Antibody mutations against an HTH domain-containing protein

Target, HTH domain-containing protein from Flavobacteriales: MDIRIIIRIHNLVHIQQTGSPKSLAENLKLSERMVYHYLNYMKLEMNAPIVYNFKKQSYCYTEDAGFCFVRN

Starting antibody, heavy and light variable domains, each numbered sequentially along its own chain: VH: QVQLVQSGAELKKPGSSVKVSCKASGYTIYDQAVNWVKQAPGQGLEWIGRIYPSLGKIHYNQDFKDKATLTVDKSTNTAYMELSSLRSEDTAVYYCARGKFGIILDWGQGTLVTVSS VL: DIQMTQSPSTLSASVGDRVTITCKASENVVDQLSWYQQKPGKAPKLLIYGAVSLRTGVPSRFSGSGSGTDFTLTISSLQPDDFATYYCGQQLYHSPTFGQGTKVEVK

Co-folded model of the target and the binder:
């Protein structure tokens, strides 16, 4: 895991501007598969409360993993 | 090591209720979601509900909202599911499972509840 | 609710075979898809989470792929320990649902 990519993902998630998984992958110059590996690592190893918001088309932080999705 | 240990098998009569316990070790149950899942004999998995204790949120499968009640006892690190008004179709193995950010991770060993007259 | 449909329902295979199981979601679940293994009388065991990530301690012959609505679990070379029933599960925060299961049995 490259820490520089994690920081970029964090910054985009924080401001809710990651885009879709495809858009995020294009931005990071990674495959979608690799983006999922980074997000899964951040969620389980770093305890980052990341969920995908379908209305905003962005990954976002939430206290409840279901809260952001339910609002879609 | 994360472990969820459930209470033992229950034999119940129709119309009664049952309370299944799920004691966690290796983590603080209050800080993470607890999911409950039903598996009727020879059948697949059916999600019952989830409690997220630190946020005070409970989500039920609509099919179970009048059947199941989920609670957590912080002091004993134990989650509970109570099933009311038991019927023969409630006969199943019931699992508790640790959840983290939408991911179901560790499962208890299961509790067989048999409902017969 | 999001319906999860697995294919095939039953699969006969021999040790060493490449096994592929598919899971289709009725709606976009992005990467929120897990794969579980269950043996008779045992609790389900998480194999793959977030569509692609292998759980620690799971053999590397298991892999997951897909996103959105179409997902695949692959066992590159089936071992005797892999005869079991496999479930996909979408882990959307409000109402998780599971596929109906795929039984992998001895040919």
């Amino acid at each position: 895991m490259d820490i520089r990519i994690i920081i970029r993902i964090h910054n985009l998630v924080h401001i809710q501007q990651t885009g879709s998984p495809k858009s995020l992958a294009e931005n990071l110059k990674l495959s979608e598969r690799m983006v999922y590996h980074y997000l899964n690592y951040m969620k389980l190893e770093m305890n980052a409360p990341i969920v995908y918001n379908f209305k905003k088309q962005s990954y976002c932080y939430t206290e409840d993993a279901g809260f952001c999705f339910v609002r879609n | 090591q994360v472990q969820l240990v459930q209470s033992g098998a229950e034999l119940k009569k129709p119309g009664s209720s049952v309370k299944v316990s799920c004691k966690a070790s290796g983590y603080t149950i209050y800080d993470q979601a607890v999911n409950w899942v039903k598996q009727a004999p020879g059948q697949g998995l059916e999600w019952i509900g989830r409690i997220y204790p630190s946020l005070g949120k409970i989500h039920y499968n609509q099919d179970f909202k009048d059947k199941a009640t989920l609670t957590v006892d912080k002091s004993t690190n134990t989650a509970y599911m109570e099933l009311s008004s038991l019927r023969s179709e409630d006969t199943a193995v019931y699992y508790c499972a640790r959840g983290k950010f939408g991911i179901i991770l560790d499962w208890g060993q299961g509790t067989l509840v048999t409902v017969s007259s | 609710d999001i319906q999860m449909t697995q294919s095939p329902s039953t699969l006969s295979a021999s040790v060493g075979d490449r096994v592929t199981i598919t899971c289709k979601a009725s709606e976009n679940v992005v990467d929120q898809l897990s794969w579980y293994q269950q043996k008779p009388g045992k609790a389900p065991k998480l194999l793959i989470y977030g569509a692609v990530s292998l759980r620690t301690g799971v053999p590397s012959r298991f892999s997951g792929s897909g996103s959105g609505t179409d997902f695949t679990l692959t066992i590159s070379s089936l071992q005797p320990d892999d005869f079991a029933t496999y479930y996909c599960g979408q882990q959307l925060y409000h109402s998780p649902t599971f596929g109906q299961g795929t039984k992998v049995e001895v040919k």

Every structure and every binding outcome below comes from computation, not from a laboratory measurement, so whether any of these antibodies really binds is unknown.

1. Q: Light-chain Leu92 sits in CDR-L3. What does the mutation Leu92Tyr do to predicted binding?
A: Practically nothing; the prediction is level with the starting antibody, which remains the incumbent. Leu92 has no lasting contact with the target, and Tyr92 finds none either. The larger aromatic ring is therefore no evident help at this position in this pose.

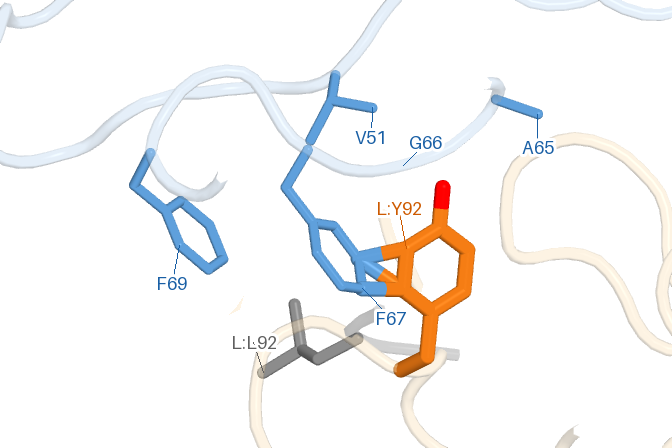
Light-chain Leu92Tyr close up, with the old side chain in gray, the new one in orange and target residues, including Val51, Phe67 and Phe69, in blue. Only one of the repeated predictions is pictured each time, with dashes for its possible hydrogen bonds; a bond that most other predictions lack is treated as absent in the text.

2. Q: Heavy-chain Lys100 is in CDR-H3. How does the mutation Lys100Met fare?
A: It brings a large predicted loss, and the incumbent stays. Lys100 uses its side chain to hydrogen-bond to the backbone of target Leu44, packs against Leu44, and also hydrogen-bonds to target Asn47. With methionine, the model finds no placement it can trust. Methionine cannot replace those hydrogen bonds, which may contribute, but that alone need not account for so large a drop.

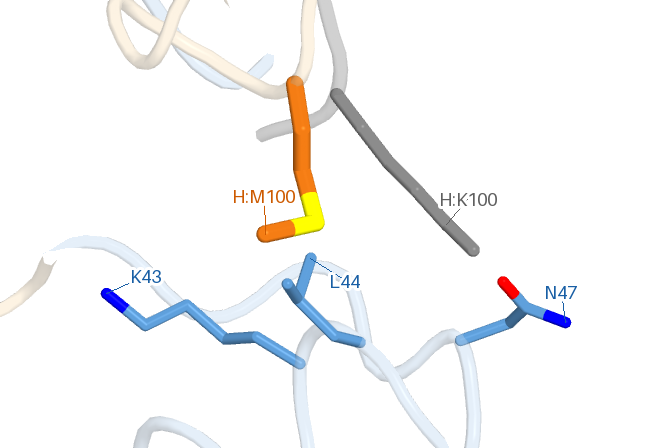
Heavy-chain Lys100Met, with the variant laid onto the earlier design's pose, beside target Lys43, Leu44 and Asn47.

3. Q: Light-chain Tyr93 is another CDR-L3 residue. What follows from the mutation Tyr93His?
A: The predicted outcome is essentially unchanged, so the incumbent is kept. Tyr93 only grazes target Phe69, and His93 makes no lasting contact. With so little interaction to begin with, there is probably little to lose.

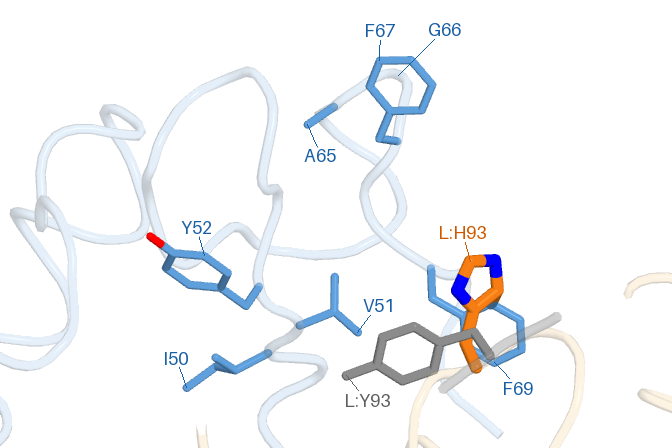
Light-chain Tyr93His, shown with target residues that include Val51, Tyr52, Phe67 and Phe69.

4. Q: Light-chain Val52 lies in CDR-L2. What happens with the mutation Val52Arg?
A: The modelled interface deteriorates severely, and the incumbent is not replaced. Val52 packs against target Arg33, Tyr36 and His37; once arginine takes its place, no reliable pose emerges. A likely reason is that arginine is much bulkier than valine and brings a positive charge close to the target's own Arg33.

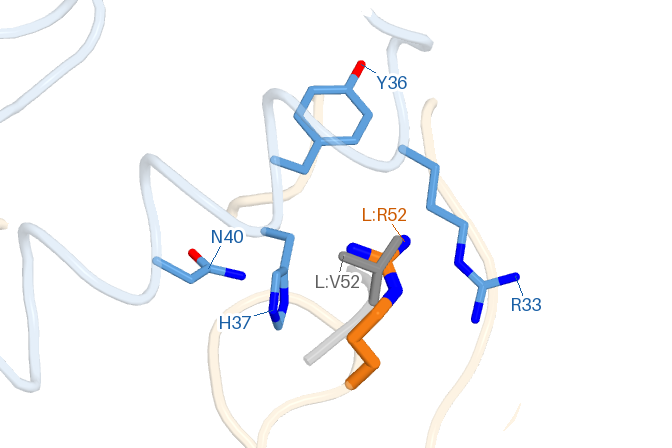
Light-chain Val52Arg, shown with target Arg33, Tyr36, His37 and Asn40.

5. Q: Light-chain Asp31 is in CDR-L1. What does the mutation Asp31His change?
A: It gives a large predicted gain and becomes the new incumbent. Asp31 only packs against target Tyr36. His31 keeps that contact, adds packing on target Tyr59, and hydrogen-bonds to target Asn40 and Tyr59. Elsewhere, the backbone of heavy-chain Phe101 gains a hydrogen bond to target Lys43. Histidine plausibly suits this spot because it is aromatic, like the neighboring tyrosines, and can also hydrogen-bond.

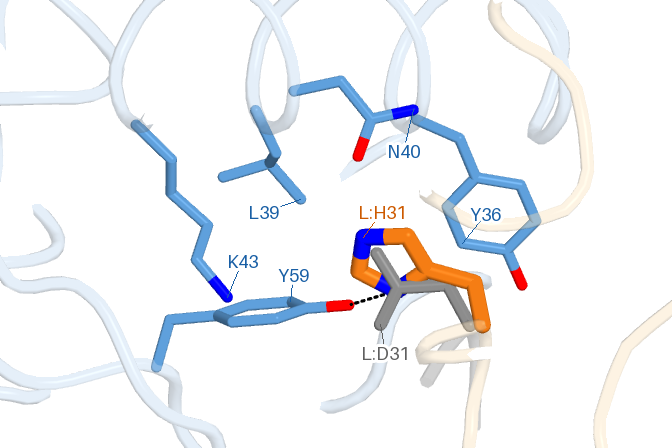
Light-chain Asp31His, shown with target Tyr36, Leu39, Asn40, Lys43 and Tyr59.

6. Q: Heavy-chain Phe101 follows Lys100 in CDR-H3. What is the effect of the mutation Phe101Asn?
A: Predicted binding improves, and Asn101 is carried forward in the new incumbent. Phe101 packs on target Lys43, Asn47, Ala48 and Pro49, with a hydrogen bond from its backbone to Lys43. Asn101 packs only on Lys43, but its side chain hydrogen-bonds to the backbones of Lys43 and Ala48, and it also hydrogen-bonds to Asn47. Two contacts disappear elsewhere: heavy-chain Leu55 packing on target Asp64, and the hydrogen bond from Lys100 to Asn47. The polar amide probably suits this stretch of exposed backbone better than a greasy ring.

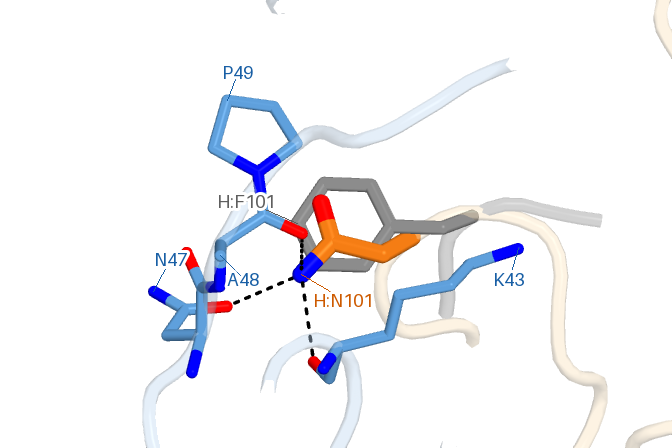
Heavy-chain Phe101Asn, shown with target Lys43, Asn47, Ala48 and Pro49.

7. Q: Two CDR-H3 and CDR-L3 positions now change together, through heavy-chain Lys100Arg and light-chain Leu92Gln. What does the pair do?
A: The pair yields a predicted gain and becomes the incumbent. Arg100 keeps the side-chain hydrogen bond to the backbone of target Leu44 and the packing on Leu44 and Asn47, and adds a hydrogen bond to Asn47. Leu92 had packed on target Phe54. Gln92 instead hydrogen-bonds to target Lys43 and to the backbone of Gly66, pairs backbone to backbone with Cys68, and packs on Val51. The whole pose shifts, bringing heavy-chain Arg50 against target Phe67 and Phe69, and heavy-chain Tyr52 against Ala65. This round cannot divide the credit between the two mutations.

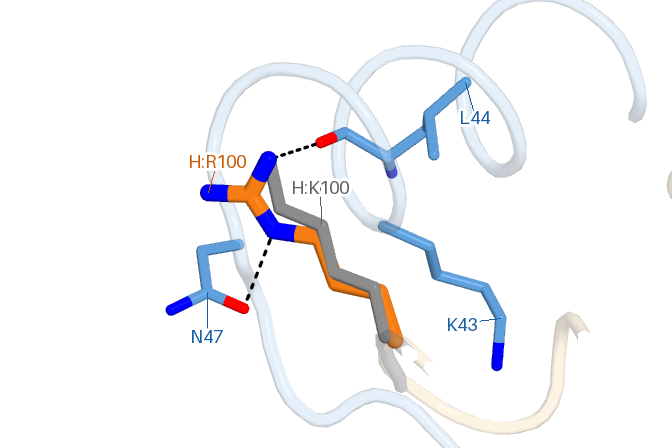
Heavy-chain Lys100Arg, one of this round's two mutations, shown with target Lys43, Leu44 and Asn47.

8. Q: Light-chain Arg55 is in CDR-L2. What comes of the mutation Arg55Tyr?
A: No real change is predicted, and the incumbent holds. Arg55 makes no lasting contact with the target, while Tyr55 packs on target Leu44. One more contact on paper does not translate into a better prediction here.

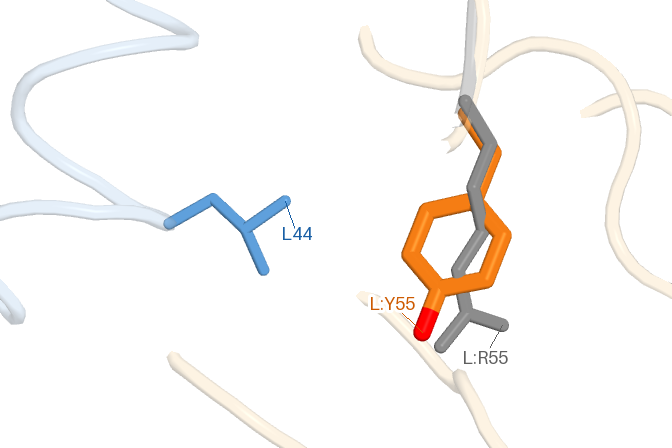
Light-chain Arg55Tyr, shown with target Leu44.

9. Q: Light-chain Gln32 sits in CDR-L1, close to target Asn40 and Lys43. Where does the mutation Gln32Asp lead?
A: To a predicted tie, which leaves the incumbent in place. Gln32 has only slight contact with those two residues, whereas Asp32 forms a salt bridge with Lys43, as its negative charge allows. Heavy-chain Asn101 also gains packing on target Pro49. Against this, heavy-chain Arg50 loses its packing on target Phe67 and Phe69, and heavy-chain His59 loses Phe69. The gains and losses may roughly cancel.

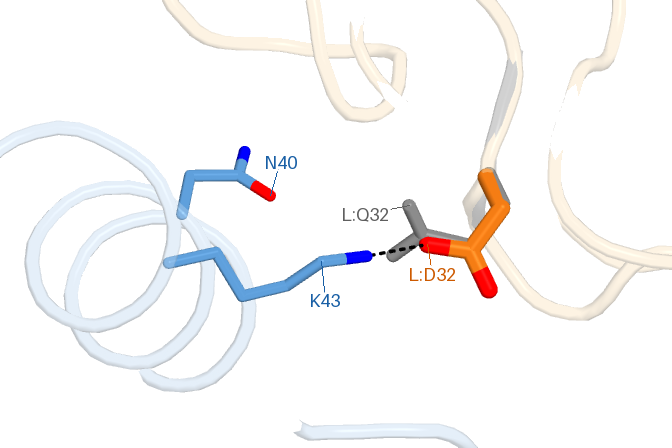
Light-chain Gln32Asp, shown with target Asn40 and Lys43.

10. Q: Light-chain Ser53 is in CDR-L2. How does the mutation Ser53Arg turn out?
A: The result is a large predicted loss, and the incumbent stands. Ser53 hydrogen-bonds to target His37 and Asn40 and packs on Asn40. The model cannot place the arginine variant with any confidence. Serine is small, so the far longer, charged arginine is probably too big for the space.

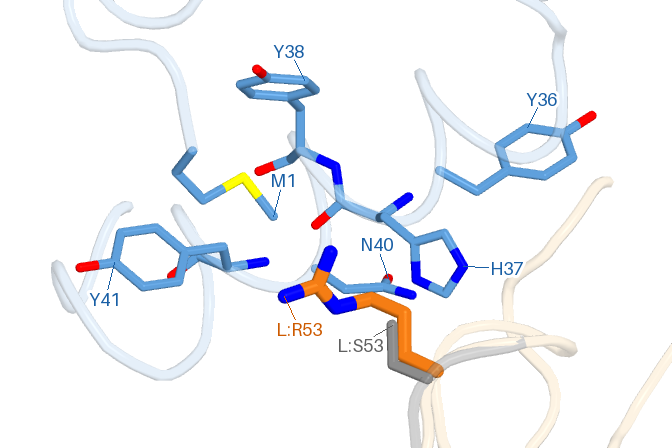
Light-chain Ser53Arg, with the variant laid onto the earlier design's pose, beside target residues that include Tyr36, His37 and Asn40.

11. Q: Light-chain Arg55Tyr returns, now alongside light-chain Tyr93Phe in CDR-L3. What does this combination do?
A: It leaves the prediction about where it was, and the incumbent is retained. Tyr55 again packs on target Leu44. In the incumbent's shifted pose, Tyr93 packs on target Val51, Phe54 and Cys68, and its side chain hydrogen-bonds to the backbone of Tyr52. Phe93 has no hydroxyl for that bond and packs only on Phe54. Around it, light-chain Gln92 trades its hydrogen bond to Lys43 for one to the backbone of Tyr52 and packs on Phe54, while light-chain Gln32 picks up a hydrogen bond to Lys43. Heavy-chain Arg50 and His59 both lose Phe69. This rearrangement may compensate for what Tyr93 gives up.

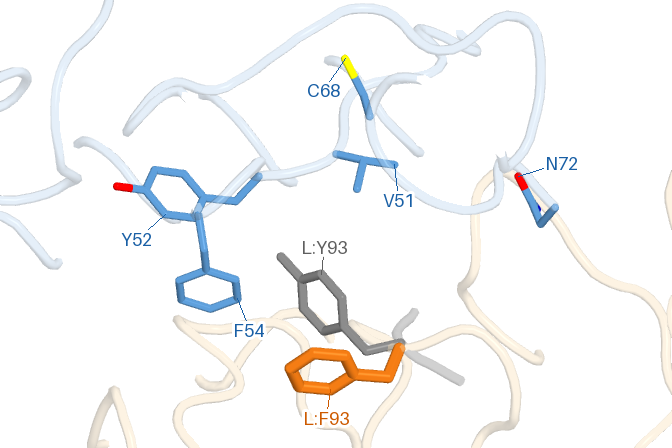
Light-chain Tyr93Phe, one of this round's two mutations, shown with target residues that include Val51, Tyr52, Phe54 and Cys68.

12. Q: Heavy-chain position 100, now arginine, is revisited. What does the mutation Arg100Val do?
A: The modelled interface neither gains nor loses appreciably, and the incumbent continues. Arg100 has hydrogen bonds to Asn47 and the backbone of Leu44, plus packing on both residues; Val100 keeps only the packing on Leu44. Heavy-chain Asn101 gains packing on target Pro49 and light-chain Tyr93 on target Arg71, but heavy-chain Arg50 loses Phe69 and light-chain His94 loses its backbone pairing with Cys68. Since valine cannot make the lost hydrogen bonds either, their absence does not by itself explain the heavy loss with methionine in the earlier background.

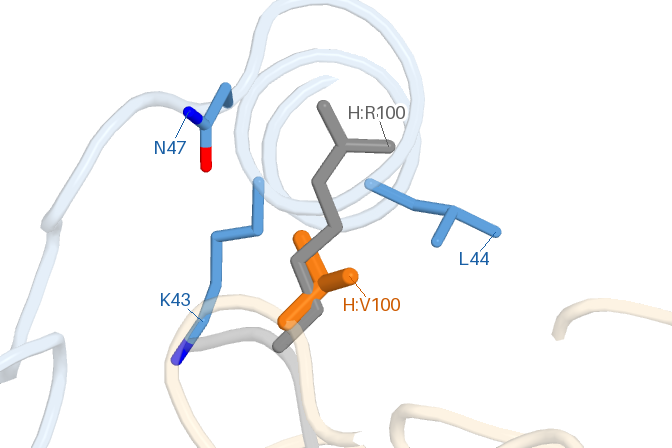
Heavy-chain Arg100Val, shown with target Lys43, Leu44 and Asn47.

13. Q: Heavy-chain Lys57 is in CDR-H2. What does the mutation Lys57Tyr bring?
A: A large predicted loss, so the incumbent keeps its place. Lys57 forms a salt bridge with target Asp64. With tyrosine there, the model offers no dependable pose. Tyrosine lacks the positive charge needed to pair with Asp64, and this is the likeliest reason.

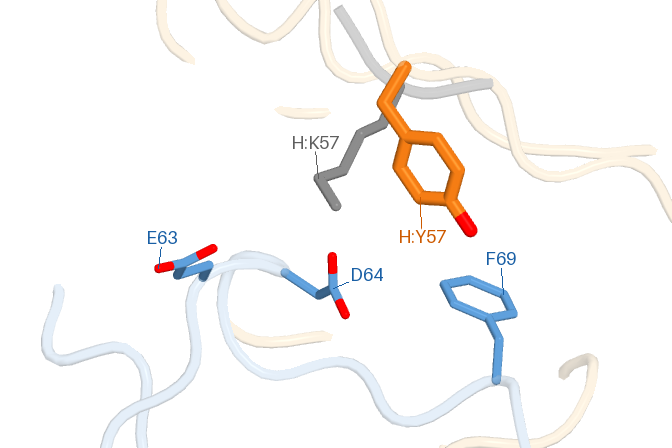
Heavy-chain Lys57Tyr, with the variant laid onto the earlier design's pose, beside target Glu63, Asp64 and Phe69.

14. Q: Heavy-chain Gly102Asp in CDR-H3 is paired with light-chain Val30Ser in CDR-L1. How does the pair perform?
A: Predicted binding falls sharply, and neither mutation is kept. Gly102 merely brushes target Ala65, Gly66 and Phe67, whereas Asp102 makes a salt bridge with Lys43. Val30 packs on target Tyr52 and Phe54, whereas Ser30 has only faint contact with them and Tyr59. Light-chain Gln32 gains a hydrogen bond to Lys43, but heavy-chain Arg50 loses Phe67 and Phe69, and heavy-chain Tyr52 loses Ala65. Serine's smaller, polar side chain is a poorer match for aromatic neighbors, yet the blame cannot be split between the two mutations.

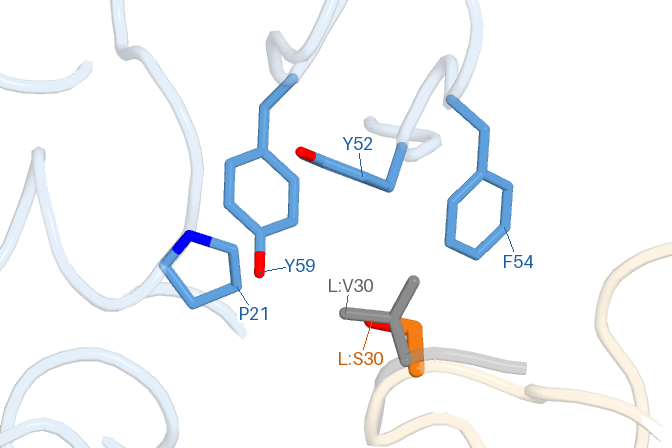
Light-chain Val30Ser, one of this round's two mutations, shown with target Pro21, Tyr52, Phe54 and Tyr59.

15. Q: Light-chain His31Tyr in CDR-L1 and light-chain Tyr49Arg in the framework are made together. What is the outcome?
A: The pair causes a large predicted loss, and the incumbent survives. His31 packs on target Tyr36, Leu39 and Tyr59 and hydrogen-bonds to Asn40 and Tyr59. Tyr49 packs on target Asn40 and Leu44, and its backbone hydrogen-bonds to Asn40. Neither replacement has a trustworthy placement. Arginine puts a charge where Tyr49 meets greasy Leu44, which may hurt, but the round does not show which mutation does the damage.

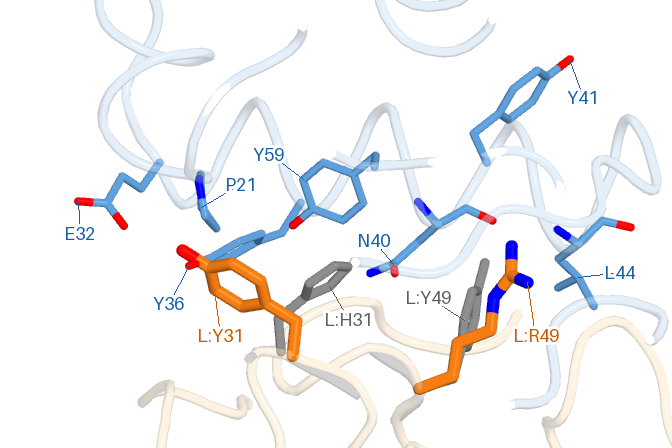
Light-chain His31Tyr and Tyr49Arg, with the variant laid onto the earlier design's pose, beside target residues that include Tyr36, Asn40, Leu44 and Tyr59.

16. Q: Heavy-chain Ala33 is in CDR-H1. What does the mutation Ala33Val contribute?
A: Nothing that moves the prediction noticeably; the incumbent stays. Ala33 has no lasting target contact, while the slightly larger Val33 packs on target Phe67. Light-chain Gln32 also gains a hydrogen bond to Lys43. The contacts do not explain why these additions bring no benefit.

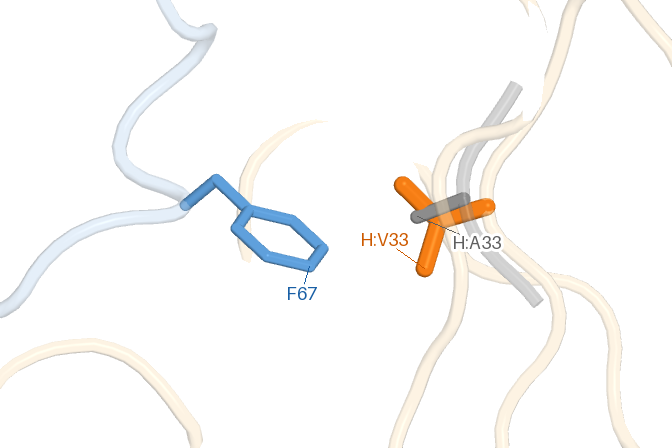
Heavy-chain Ala33Val, shown with target Phe67.

17. Q: Heavy-chain Leu105 lies late in CDR-H3. What does the mutation Leu105Ile do?
A: The prediction hardly stirs, and the incumbent is unchanged. Both side chains pack on target Leu44, though heavy-chain Arg50 loses its contact with Phe69. Leucine and isoleucine are similar in size and equally greasy, so a near tie is unsurprising.

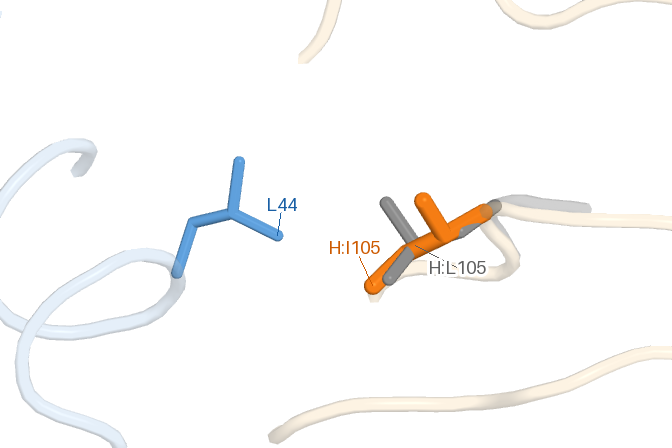
Heavy-chain Leu105Ile, shown with target Leu44.

18. Q: Heavy-chain Arg100Lys is combined with light-chain Gln32Asp. Does the pair shift the balance?
A: It does not; predicted binding is about equal, and the incumbent is kept. Lys100 retains the side-chain hydrogen bond to the backbone of Leu44 and the packing on Leu44 and Asn47, but loses the hydrogen bond to Asn47. Asp32 again forms a salt bridge with Lys43. Heavy-chain Ile103 stops packing on Leu44. The new charge pair may offset the lost contacts.

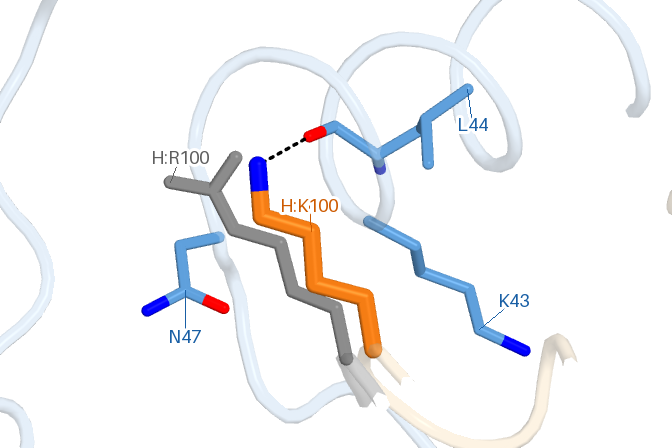
Heavy-chain Arg100Lys, one of this round's two mutations, shown with target Lys43, Leu44 and Asn47.

The best design overall is the incumbent from round 7, with heavy-chain Lys100Arg and Phe101Asn and light-chain Asp31His and Leu92Gln; its predicted gain over the starting antibody is large: VH: QVQLVQSGAELKKPGSSVKVSCKASGYTIYDQAVNWVKQAPGQGLEWIGRIYPSLGKIHYNQDFKDKATLTVDKSTNTAYMELSSLRSEDTAVYYCARGRNGIILDWGQGTLVTVSS VL: DIQMTQSPSTLSASVGDRVTITCKASENVVHQLSWYQQKPGKAPKLLIYGAVSLRTGVPSRFSGSGSGTDFTLTISSLQPDDFATYYCGQQQYHSPTFGQGTKVEVK

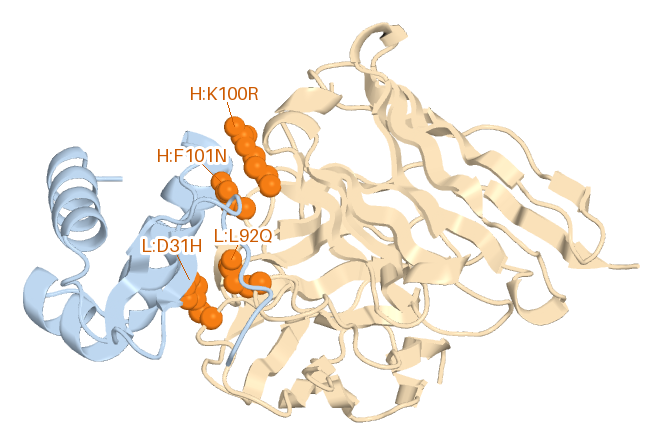
The whole final complex, with the target in pale blue, the antibody in pale orange and the side chains that differ from the start as orange spheres.

What this target wants from a binder

The predictions favor a light chain that fits closely around target Tyr36, Asn40 and Tyr59. At light-chain 31, histidine is preferred to aspartate; tyrosine was tried only beside Tyr49Arg, so its own effect is unknown. Light-chain 52 and 53 favor the small valine and serine, and arginine is best avoided at both. Keeping Val30 and Tyr49 is the cautious choice, though each was changed only as part of a losing pair.

On the heavy chain, position 57 favors a positive lysine facing target Asp64, and tyrosine is to be avoided there. Position 101 favors asparagine, whose side chain can hydrogen-bond to the target's backbone around Lys43 and Ala48. Position 100 is less clear: methionine does badly in the starting antibody, yet valine does about as well as arginine in the later one, as does lysine when paired with Gln32Asp. Arginine and Gln92 arrived together, so neither has proven its worth alone. Position 105 accepts either leucine or isoleucine against Leu44.

Light-chain 32, 55 and 93 and heavy-chain 33 look tolerant in the changes tried. They also carry a general caution: a new salt bridge or packing contact often leaves the prediction level, especially when contacts elsewhere are lost.